# A minibinder against a UspA domain of Clostridium cylindrosporum

The starting design is an 83-residue minibinder that lays its sixth strand and its helix against a UspA domain-containing protein from Clostridium cylindrosporum DSM 605.

Target sequence: MKIKNILIPLDDSERTLESINTTKVLFDKDKAAIKLLHIVDNYDVRGIDARNPNTASDLSKDVLDKGESLLNGYNVEKIAVLGSHSSVVTDILKTIDSNEVDLVIMTKTGKGLFDKYIVGSVTSHILKRSPVPVMIIP

Starting binder sequence: MIFKFKDDDGKIKELKIDDDGTIEVKKGNNKLRLKATENHLKVDLESSKSKLEFILGIPRRRNERFSDQIIEILEAILKKVES

Predicted starting complex, target first:
Amino acid sequence: MKIKNILIPLDDSERTLESINTTKVLFDKDKAAIKLLHIVDNYDVRGIDARNPNTASDLSKDVLDKGESLLNGYNVEKIAVLGSHSSVVTDILKTIDSNEVDLVIMTKTGKGLFDKYIVGSVTSHILKRSPVPVMIIP
Amino acid sequence: MIFKFKDDDGKIKELKIDDDGTIEVKKGNNKLRLKATENHLKVDLESSKSKLEFILGIPRRRNERFSDQIIEILEAILKKVES
């Protein structure tokens, strides 16, 4: 089996949960591990005490728990990352490298971070730069 | 151009290749459309249980692992046409 780890980036929109539905249609729960990723927008941490080491996890809890609730029976890991000022694309690519990801499944648009930072879409940059296959849900 | 085949259950499968190179596979009420572009595969799947639309981006790196990953993804998609 060559697809062992599937990365699913989520934001706070229900739009990004369609990636989970597509994953469940195509991949059985005993075949692959699911890594849910939420990148906390740098704007959302403004005015929050950065000394708290759990800041990313706290701000990501609702998004990641919602995604996990839709994946009953799957092996699920929840990953929370404080967004870099440079790029959501860079944060996703770094997560791919750090987590032995074999496939990324993501929506073309979301609400919030996926739409904010790049003229053109985050997805077009991921398609050009990803070291693994990427499935984009329009 | 249309090719018709029967599967092991006796159901008719159709393979259609359009003038633009779009490939359609039909089995019963299930329908798969595939269109390849330079670096992407556009996939439209309709079945009795689901309707999926997505673009599969293929990395430019050419090694055996990435080829096997793409094949496994395509097998998962085709399994849904046949179920």
């Amino acid at each position: 089996m060559k697809i062992k780890n599937i990365l699913i980036p989520l934001d706070d929109s229900e739009r990004t949960l369609e990636s989970i539905n597509t994953t469940k249609v195509l991949f059985d729960k005993d075949k692959a591990a699911i890594k849910l990723l939420h990148i906390v927008d740098n704007y959302d941490v403004r005015g929050i005490d950065a000394r708290n080491p759990n800041t990313a996890s706290d701000l990501s809890k609702d998004v990641l728990d919602k995604g996990e609730s839709l994946l009953n029976g799957y092996n699920v890991e929840k990953i929370a990352v404080l967004g870099s000022h440079s790029s959501v694309v860079t944060d996703i690519l770094k997560t791919i490298d750090s987590n032995e990801v074999d496939l990324v499944i993501m929506t073309k648009t979301g609400k919030g971070l996926f739409d904010k930072y790049i003229v053109g879409s985050v997805t077009s940059h991921i398609l050009k730069r990803s070291p693994v296959p990427v499935m984009i849900i329009p | 151009m249309i090719f018709k085949f029967k599967d092991d259950d006796g159901k008719i499968k159709e393979l259609k290749i359009d003038d633009d190179g779009t490939i359609e596979v039909k089995k019963g009420n299930n329908k798969l459309r595939l269109k390849a572009t330079e670096n992407h595969l556009k996939v439209d799947l309709e079945s009795s249980k689901s309707k999926l639309e997505f673009i599969l981006g293929i990395p430019r790196r050419r090694n055996e692992r990435f080829s096997d990953q793409i094949i496994e993804i395509l097998e998962a998609i085709l399994k849904k046409v046949e179920s």

Every structure and outcome here is computed, and none has been tested by experiment.

The binder's strand pairs with a target strand through backbone hydrogen bonds, I55 with target I136 and G57 with target V134. Beside them, binder L52 and F54 cover a largely nonpolar patch formed by target T22, V25, L26, M135 and I137. The binder's helix runs from target P131, V132 and P133, past the N-terminus, to V25 and L26, and its R65 forms a salt bridge with target D102.

Each trial makes substitutions in the reference, the best design so far, and is compared with it.

## The helix and the paired strand

Introduced into the starting binder, F66Y and E72R are a large predicted setback for binding. F66 rests on target P131 and V132, whereas the more polar tyrosine finds no steady contact. E72 hydrogen-bonds to the backbone of target K2 and I3; arginine loses those bonds and touches only M1. Either change could be responsible.

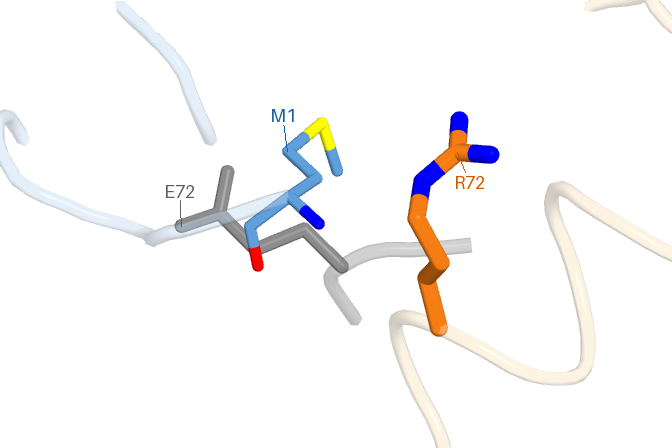
E72R beside target M1, with the old binder laid onto the new pose; in close-ups the old side chain is gray, the new one orange and the target's residues blue. In every panel, a dashed line is a polar contact in that particular model; the discussion ignores those that don't recur across predictions.

With G57S and D68E, the binder is predicted to rank alongside the reference. Serine preserves the backbone pairing with target V134 and adds a hydrogen bond there, while the longer glutamate forms a salt bridge with target K2. Binder P59, however, leaves target P131, V132 and P133, which may offset the gains.

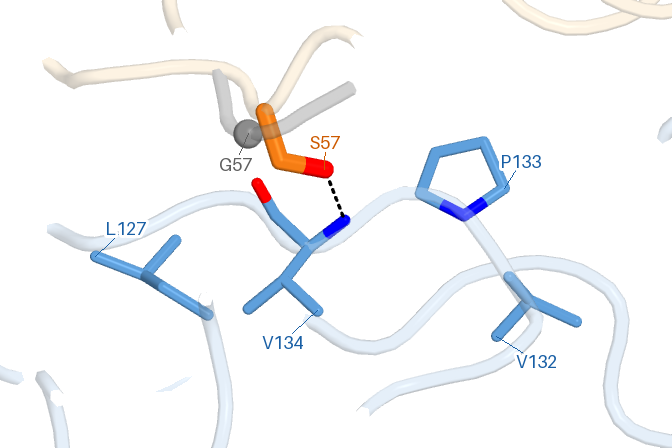
G57S with target L127, V132, P133 and V134.

The expectation for S50Y and E72Y is that they leave binding unchanged. Y50 lies against target V25, as the serine does. Y72 gives up the glutamate's backbone hydrogen bonds but lies against target K2, I3 and F27, so aromatic packing may compensate for the polar contacts.

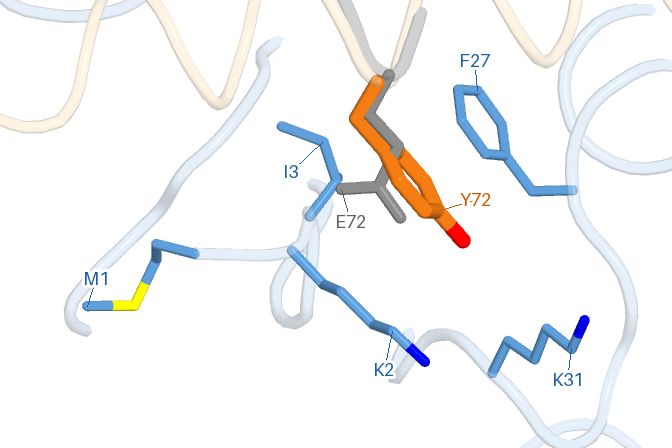
E72Y with target M1, K2, I3, F27 and K31.

## The surface around target L26

Introduced together, D68E and A76I are a predicted improvement. A76 hardly reaches target L26, whereas the larger isoleucine settles against both L26 and F27. E68 has no steady contact in this model, although it pairs with target K2 in later ones. Filling the nonpolar gap at position 76 is the likelier cause, but is not tested alone. Both substitutions enter the reference.

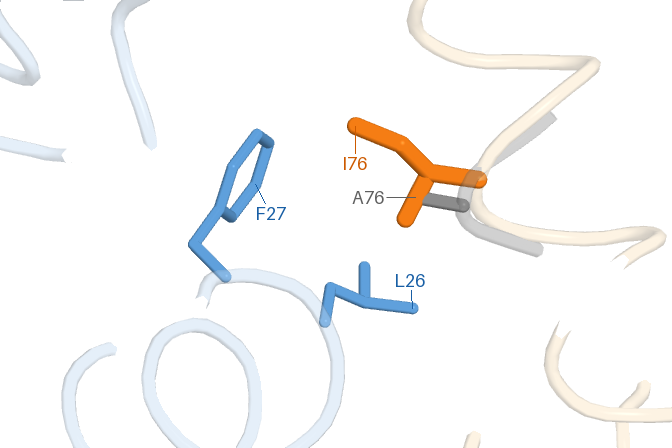
A76I with target L26 and F27.

With L52T, the binder is predicted to rank above this new reference. Leucine spans target T22, V25 and L26, while threonine retains only T22, which binder F54 now also reaches as it leaves target I137. The contacts do not readily explain the gain; a smaller residue with high strand propensity may let its neighbours seat better. L52T is carried forward.

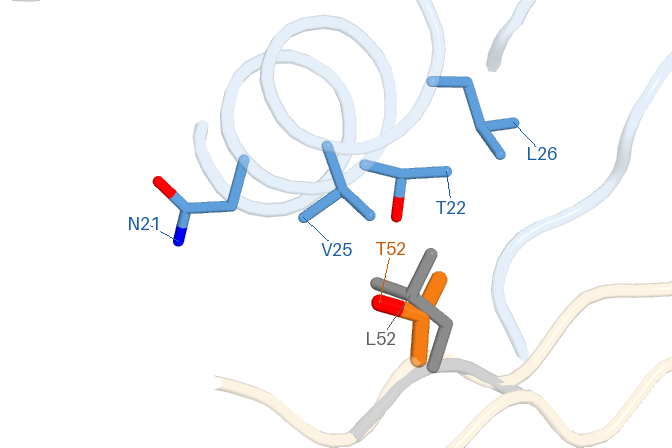
L52T with target N21, T22, V25 and L26.

## The periphery and the approach to target D102

R60K is expected to leave binding unchanged. Neither residue makes steady contact with the target from this loop, and the positive charge is conserved. The hydrogen bond from binder Q69 to target D102 disappears, apparently without cost.

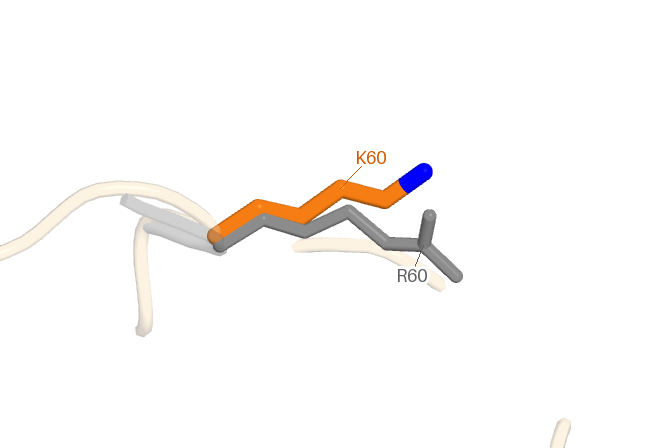
R60K, with no target residue close enough to be drawn.

Introduced into the fourth strand, T37A is a neutral change for predicted binding. Neither threonine nor alanine engages the target, so the interface presumably has little use for the hydroxyl.

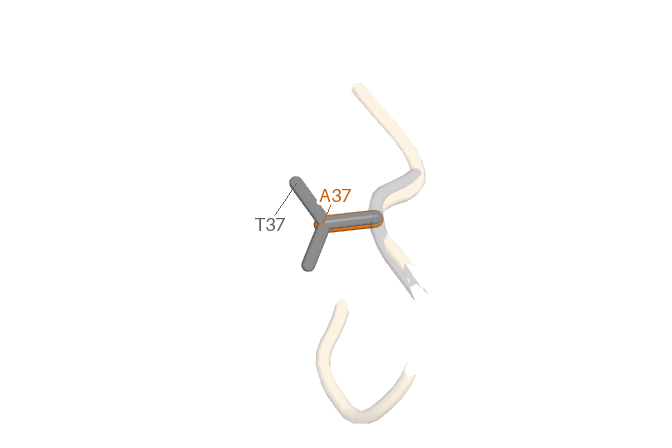
T37A, with no target residue near enough to be shown.

With R65M, the binder is predicted to rank far below the reference. Uncharged methionine cannot replace the salt bridge to target D102 and finds no other partner. Neighbouring binder F66 also loses target P131 and V132, which suggests that the charge pair anchors this end of the helix.

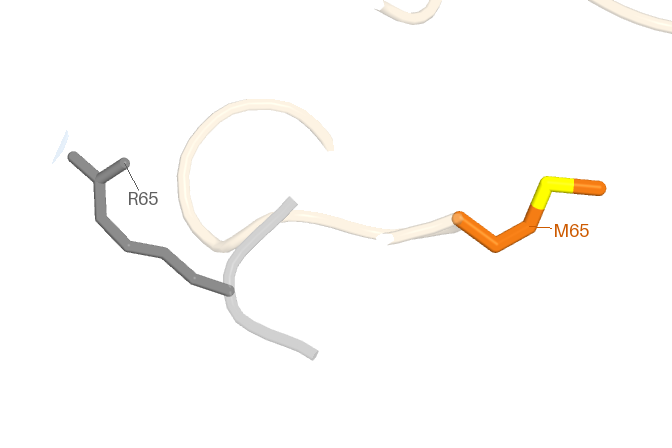
R65M, with the old binder laid onto the new pose and no target residue close enough to be drawn.

The prediction for Q69V is that binding stays about the same. Valine keeps the glutamine's contacts with target I3 and P133, but loses target K2 and the hydrogen bond to D102. Unlike the salt bridge from R65, this bond to D102 appears dispensable.

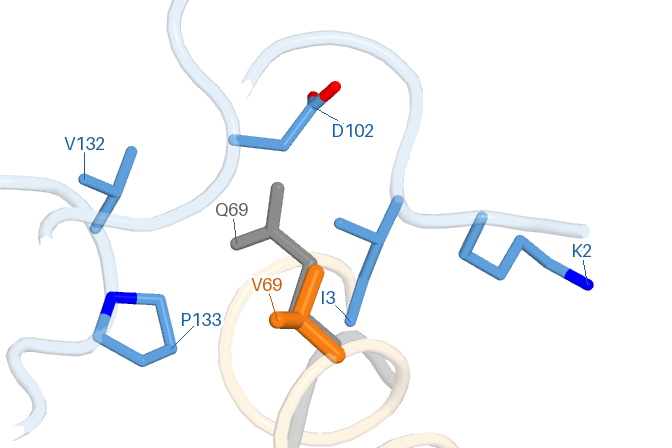
Q69V with target K2, I3, D102, V132 and P133.

## Along the target strand from P133 to I136

Introduced into the pairing strand, L56I is a neutral change in the prediction. Leucine only grazes target P133, V134 and M135, and isoleucine grazes V134 and M135. Exchanging one lightly engaged aliphatic side chain for another seems to matter little.

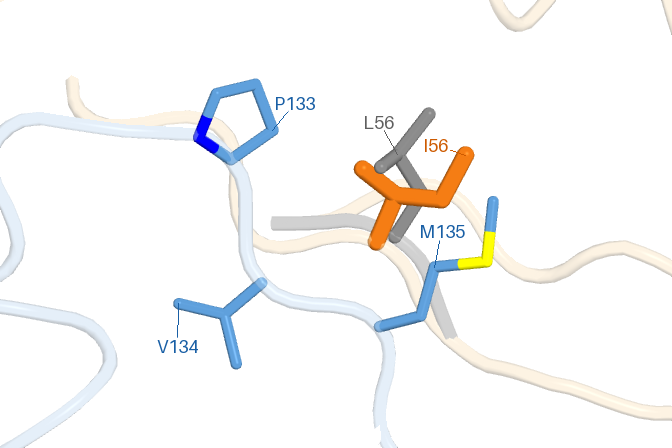
L56I with target P133, V134 and M135.

With T52V and I70P, the binder's predicted rank falls far below the reference. Valine keeps target T22 and regains V25, but proline loses the isoleucine's contact with target P133, as does binder F66. Proline lacks the backbone NH needed within a helix, making it the stronger suspect, although the pair is not separated.

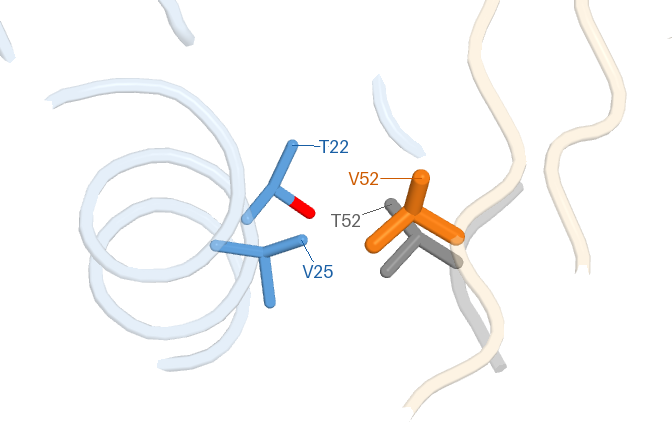
T52V with target T22 and V25.

I55L and G57S together are expected to weaken binding. Both backbone pairings, with target I136 and V134, survive, and serine again adds its hydrogen bond, while binder F54 loses target T22. Since G57S belongs to an earlier neutral pair, suspicion leans toward leucine, which favors strands less than the β-branched isoleucine does.

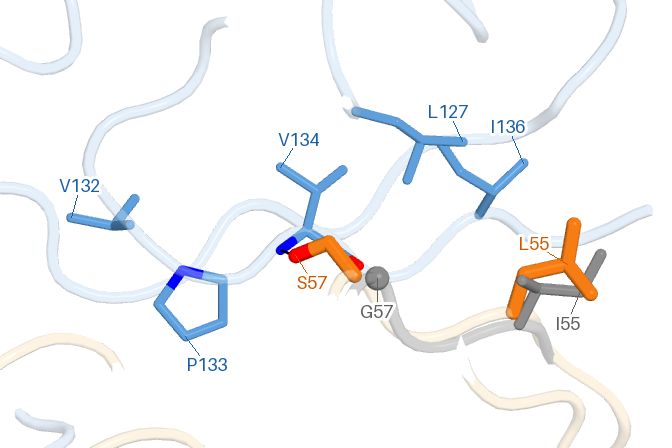
G57S and I55L with target L127, V132, P133, V134 and I136.

Introduced together, Q69V and I73L are a predicted setback. V69 again keeps only target I3 and P133. I73 nests among target I3, L103, P133 and M135, whereas leucine retains only M135 of these and shifts toward F27. Because Q69V alone is neutral, the cost probably comes from leucine's different shape, at least in this combination.

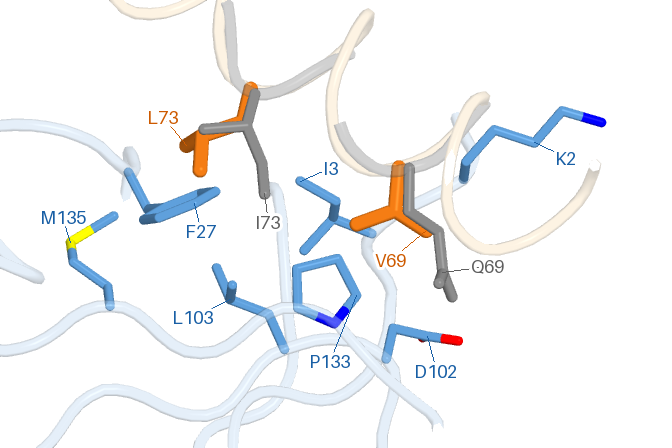
Q69V and I73L with target K2, I3, F27, D102, L103, P133 and M135.

With F54M and R65E, the binder is predicted to rank far below the reference. The phenylalanine ring spans target T22, L26 and M135, while methionine reaches only M135. Glutamate removes the salt bridge and may be repelled by target D102. Losing R65 is already very costly in R65M, so the share due to F54M is unknown.

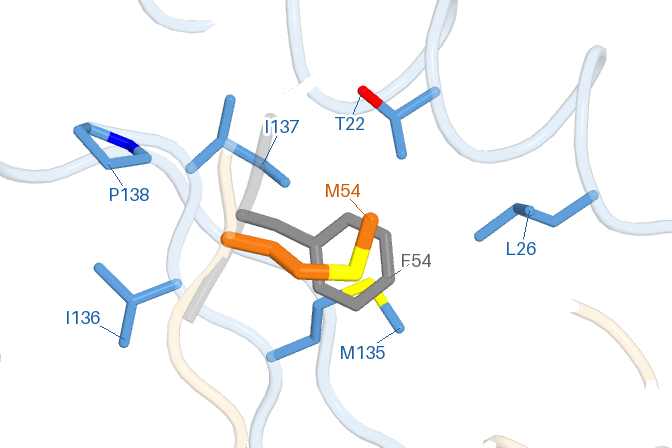
F54M with target T22, L26 and M135 through P138.

## The helix face and outlying positions

E68S is expected to leave binding unchanged. Serine still touches target K2 but cannot form the glutamate's salt bridge, which therefore seems to contribute little. This supports A76I as the useful half of the earlier pair.

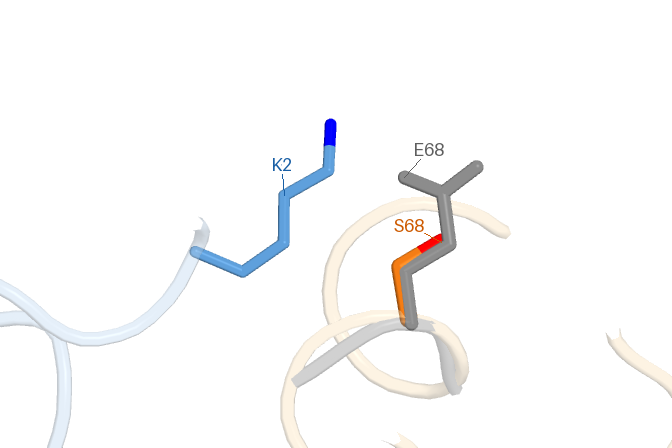
E68S with target K2.

Introduced into the helix, I70L is a neutral change for modelled binding. Leucine rests on target P133 just as isoleucine does. Unlike proline, it is nonpolar without disrupting a helix, which may be all this position requires.

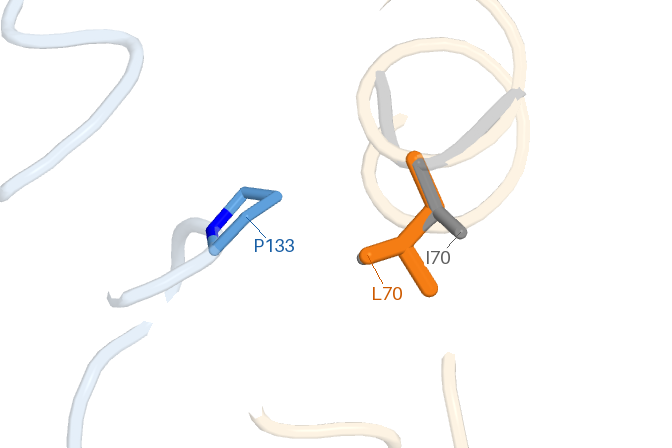
I70L with target P133.

With D9K, the binder is predicted to rank below the reference. Neither residue at this loop position contacts the target steadily, so the contacts offer no explanation. Reversing the charge may affect the binder's own fold or its longer-range electrostatics.

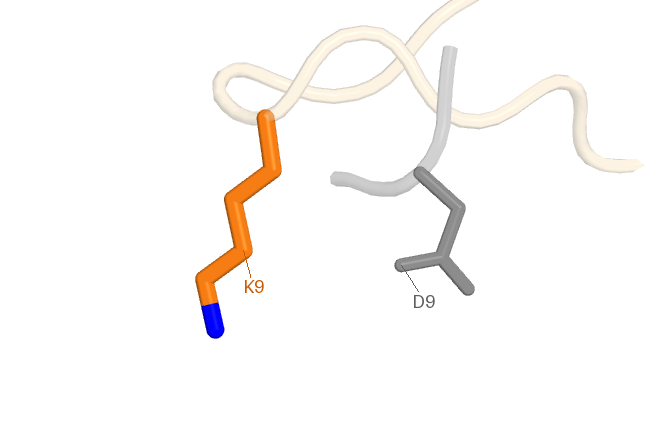
D9K, with the old binder laid onto the new pose and no target residue close enough to be drawn.

## The strands facing target L26 and I136

L45M and I55L are expected to weaken binding greatly. Methionine makes a firmer contact with target L26 than the glancing leucine, and L55 adds packing against target I136 to its backbone pairing. These added contacts do not explain the decline. I55L now features in two unfavorable pairs, but is never isolated.

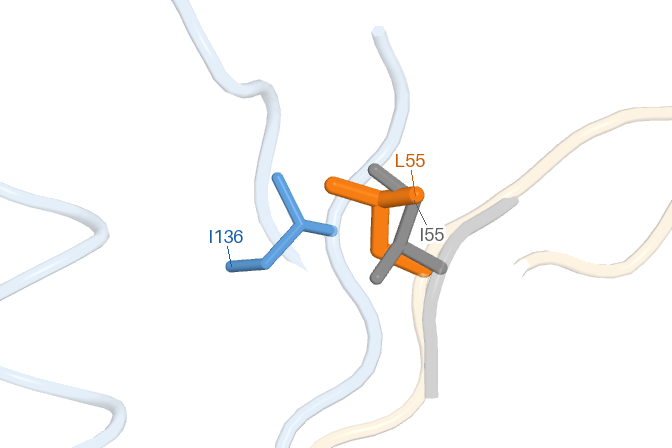
I55L with target I136.

Introduced together, F54Y and E68K are a large predicted setback. Tyrosine keeps target T22 and M135 but loses L26, and binder T52 loses target T22. Lysine loses contact with target K2, whose charge it shares. Given the neutral E68S, the missing salt bridge is an unlikely cause; a hydroxyl in the nonpolar patch or charge repulsion is more plausible.

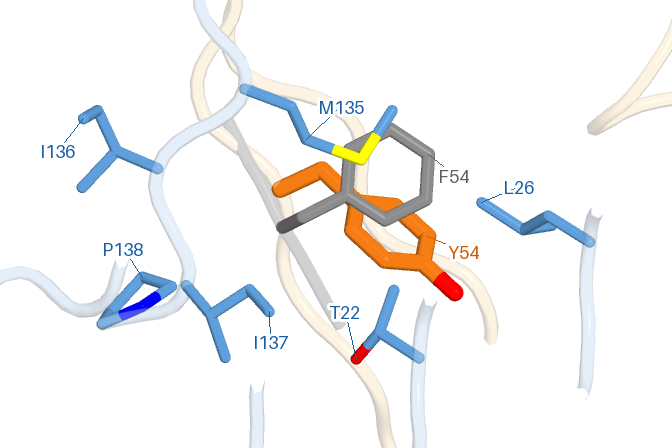
F54Y with target T22, L26 and M135 through P138.

## What the target wants from a binder

The best design carries L52T, D68E and A76I. It ranks far above the start in predicted binding, and its interface is modelled with confidence.

Final binder sequence: MIFKFKDDDGKIKELKIDDDGTIEVKKGNNKLRLKATENHLKVDLESSKSKTEFILGIPRRRNERFSEQIIEILEIILKKVES

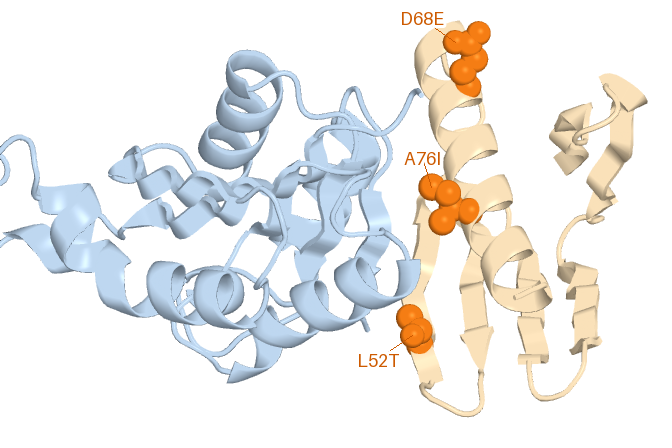
The whole final complex, with the target pale blue, the binder pale orange and the side chains that differ from the start as orange spheres.

The predictions favor a binder strand paired with target V134 and I136, with glycine at 57 and probably isoleucine at 55. Beside this pairing, they favor threonine over leucine at binder position 52, and retain phenylalanine at 54 across target T22, L26 and M135.

On the binder's helix, the clearest preference is for arginine at 65, opposite target D102. Nonpolar residues appear to carry much of the rest: phenylalanine at 66 and isoleucine or leucine at 70 near target P133, isoleucine at 73 among target I3, L103, P133 and M135, and isoleucine at 76 against target L26 and F27. Positions 68 and 69 tolerate losing their polar bonds, and 37, 56 and 60 accept the modest changes tried.

The predictions disfavor removing the positive charge at binder position 65 or placing lysine at 9. On the weaker evidence of paired substitutions, they also argue against proline at 70, leucine at 55 or 73, tyrosine at 54 or 66, methionine at 45, and positive charges at 68 or 72 facing the target's N-terminus.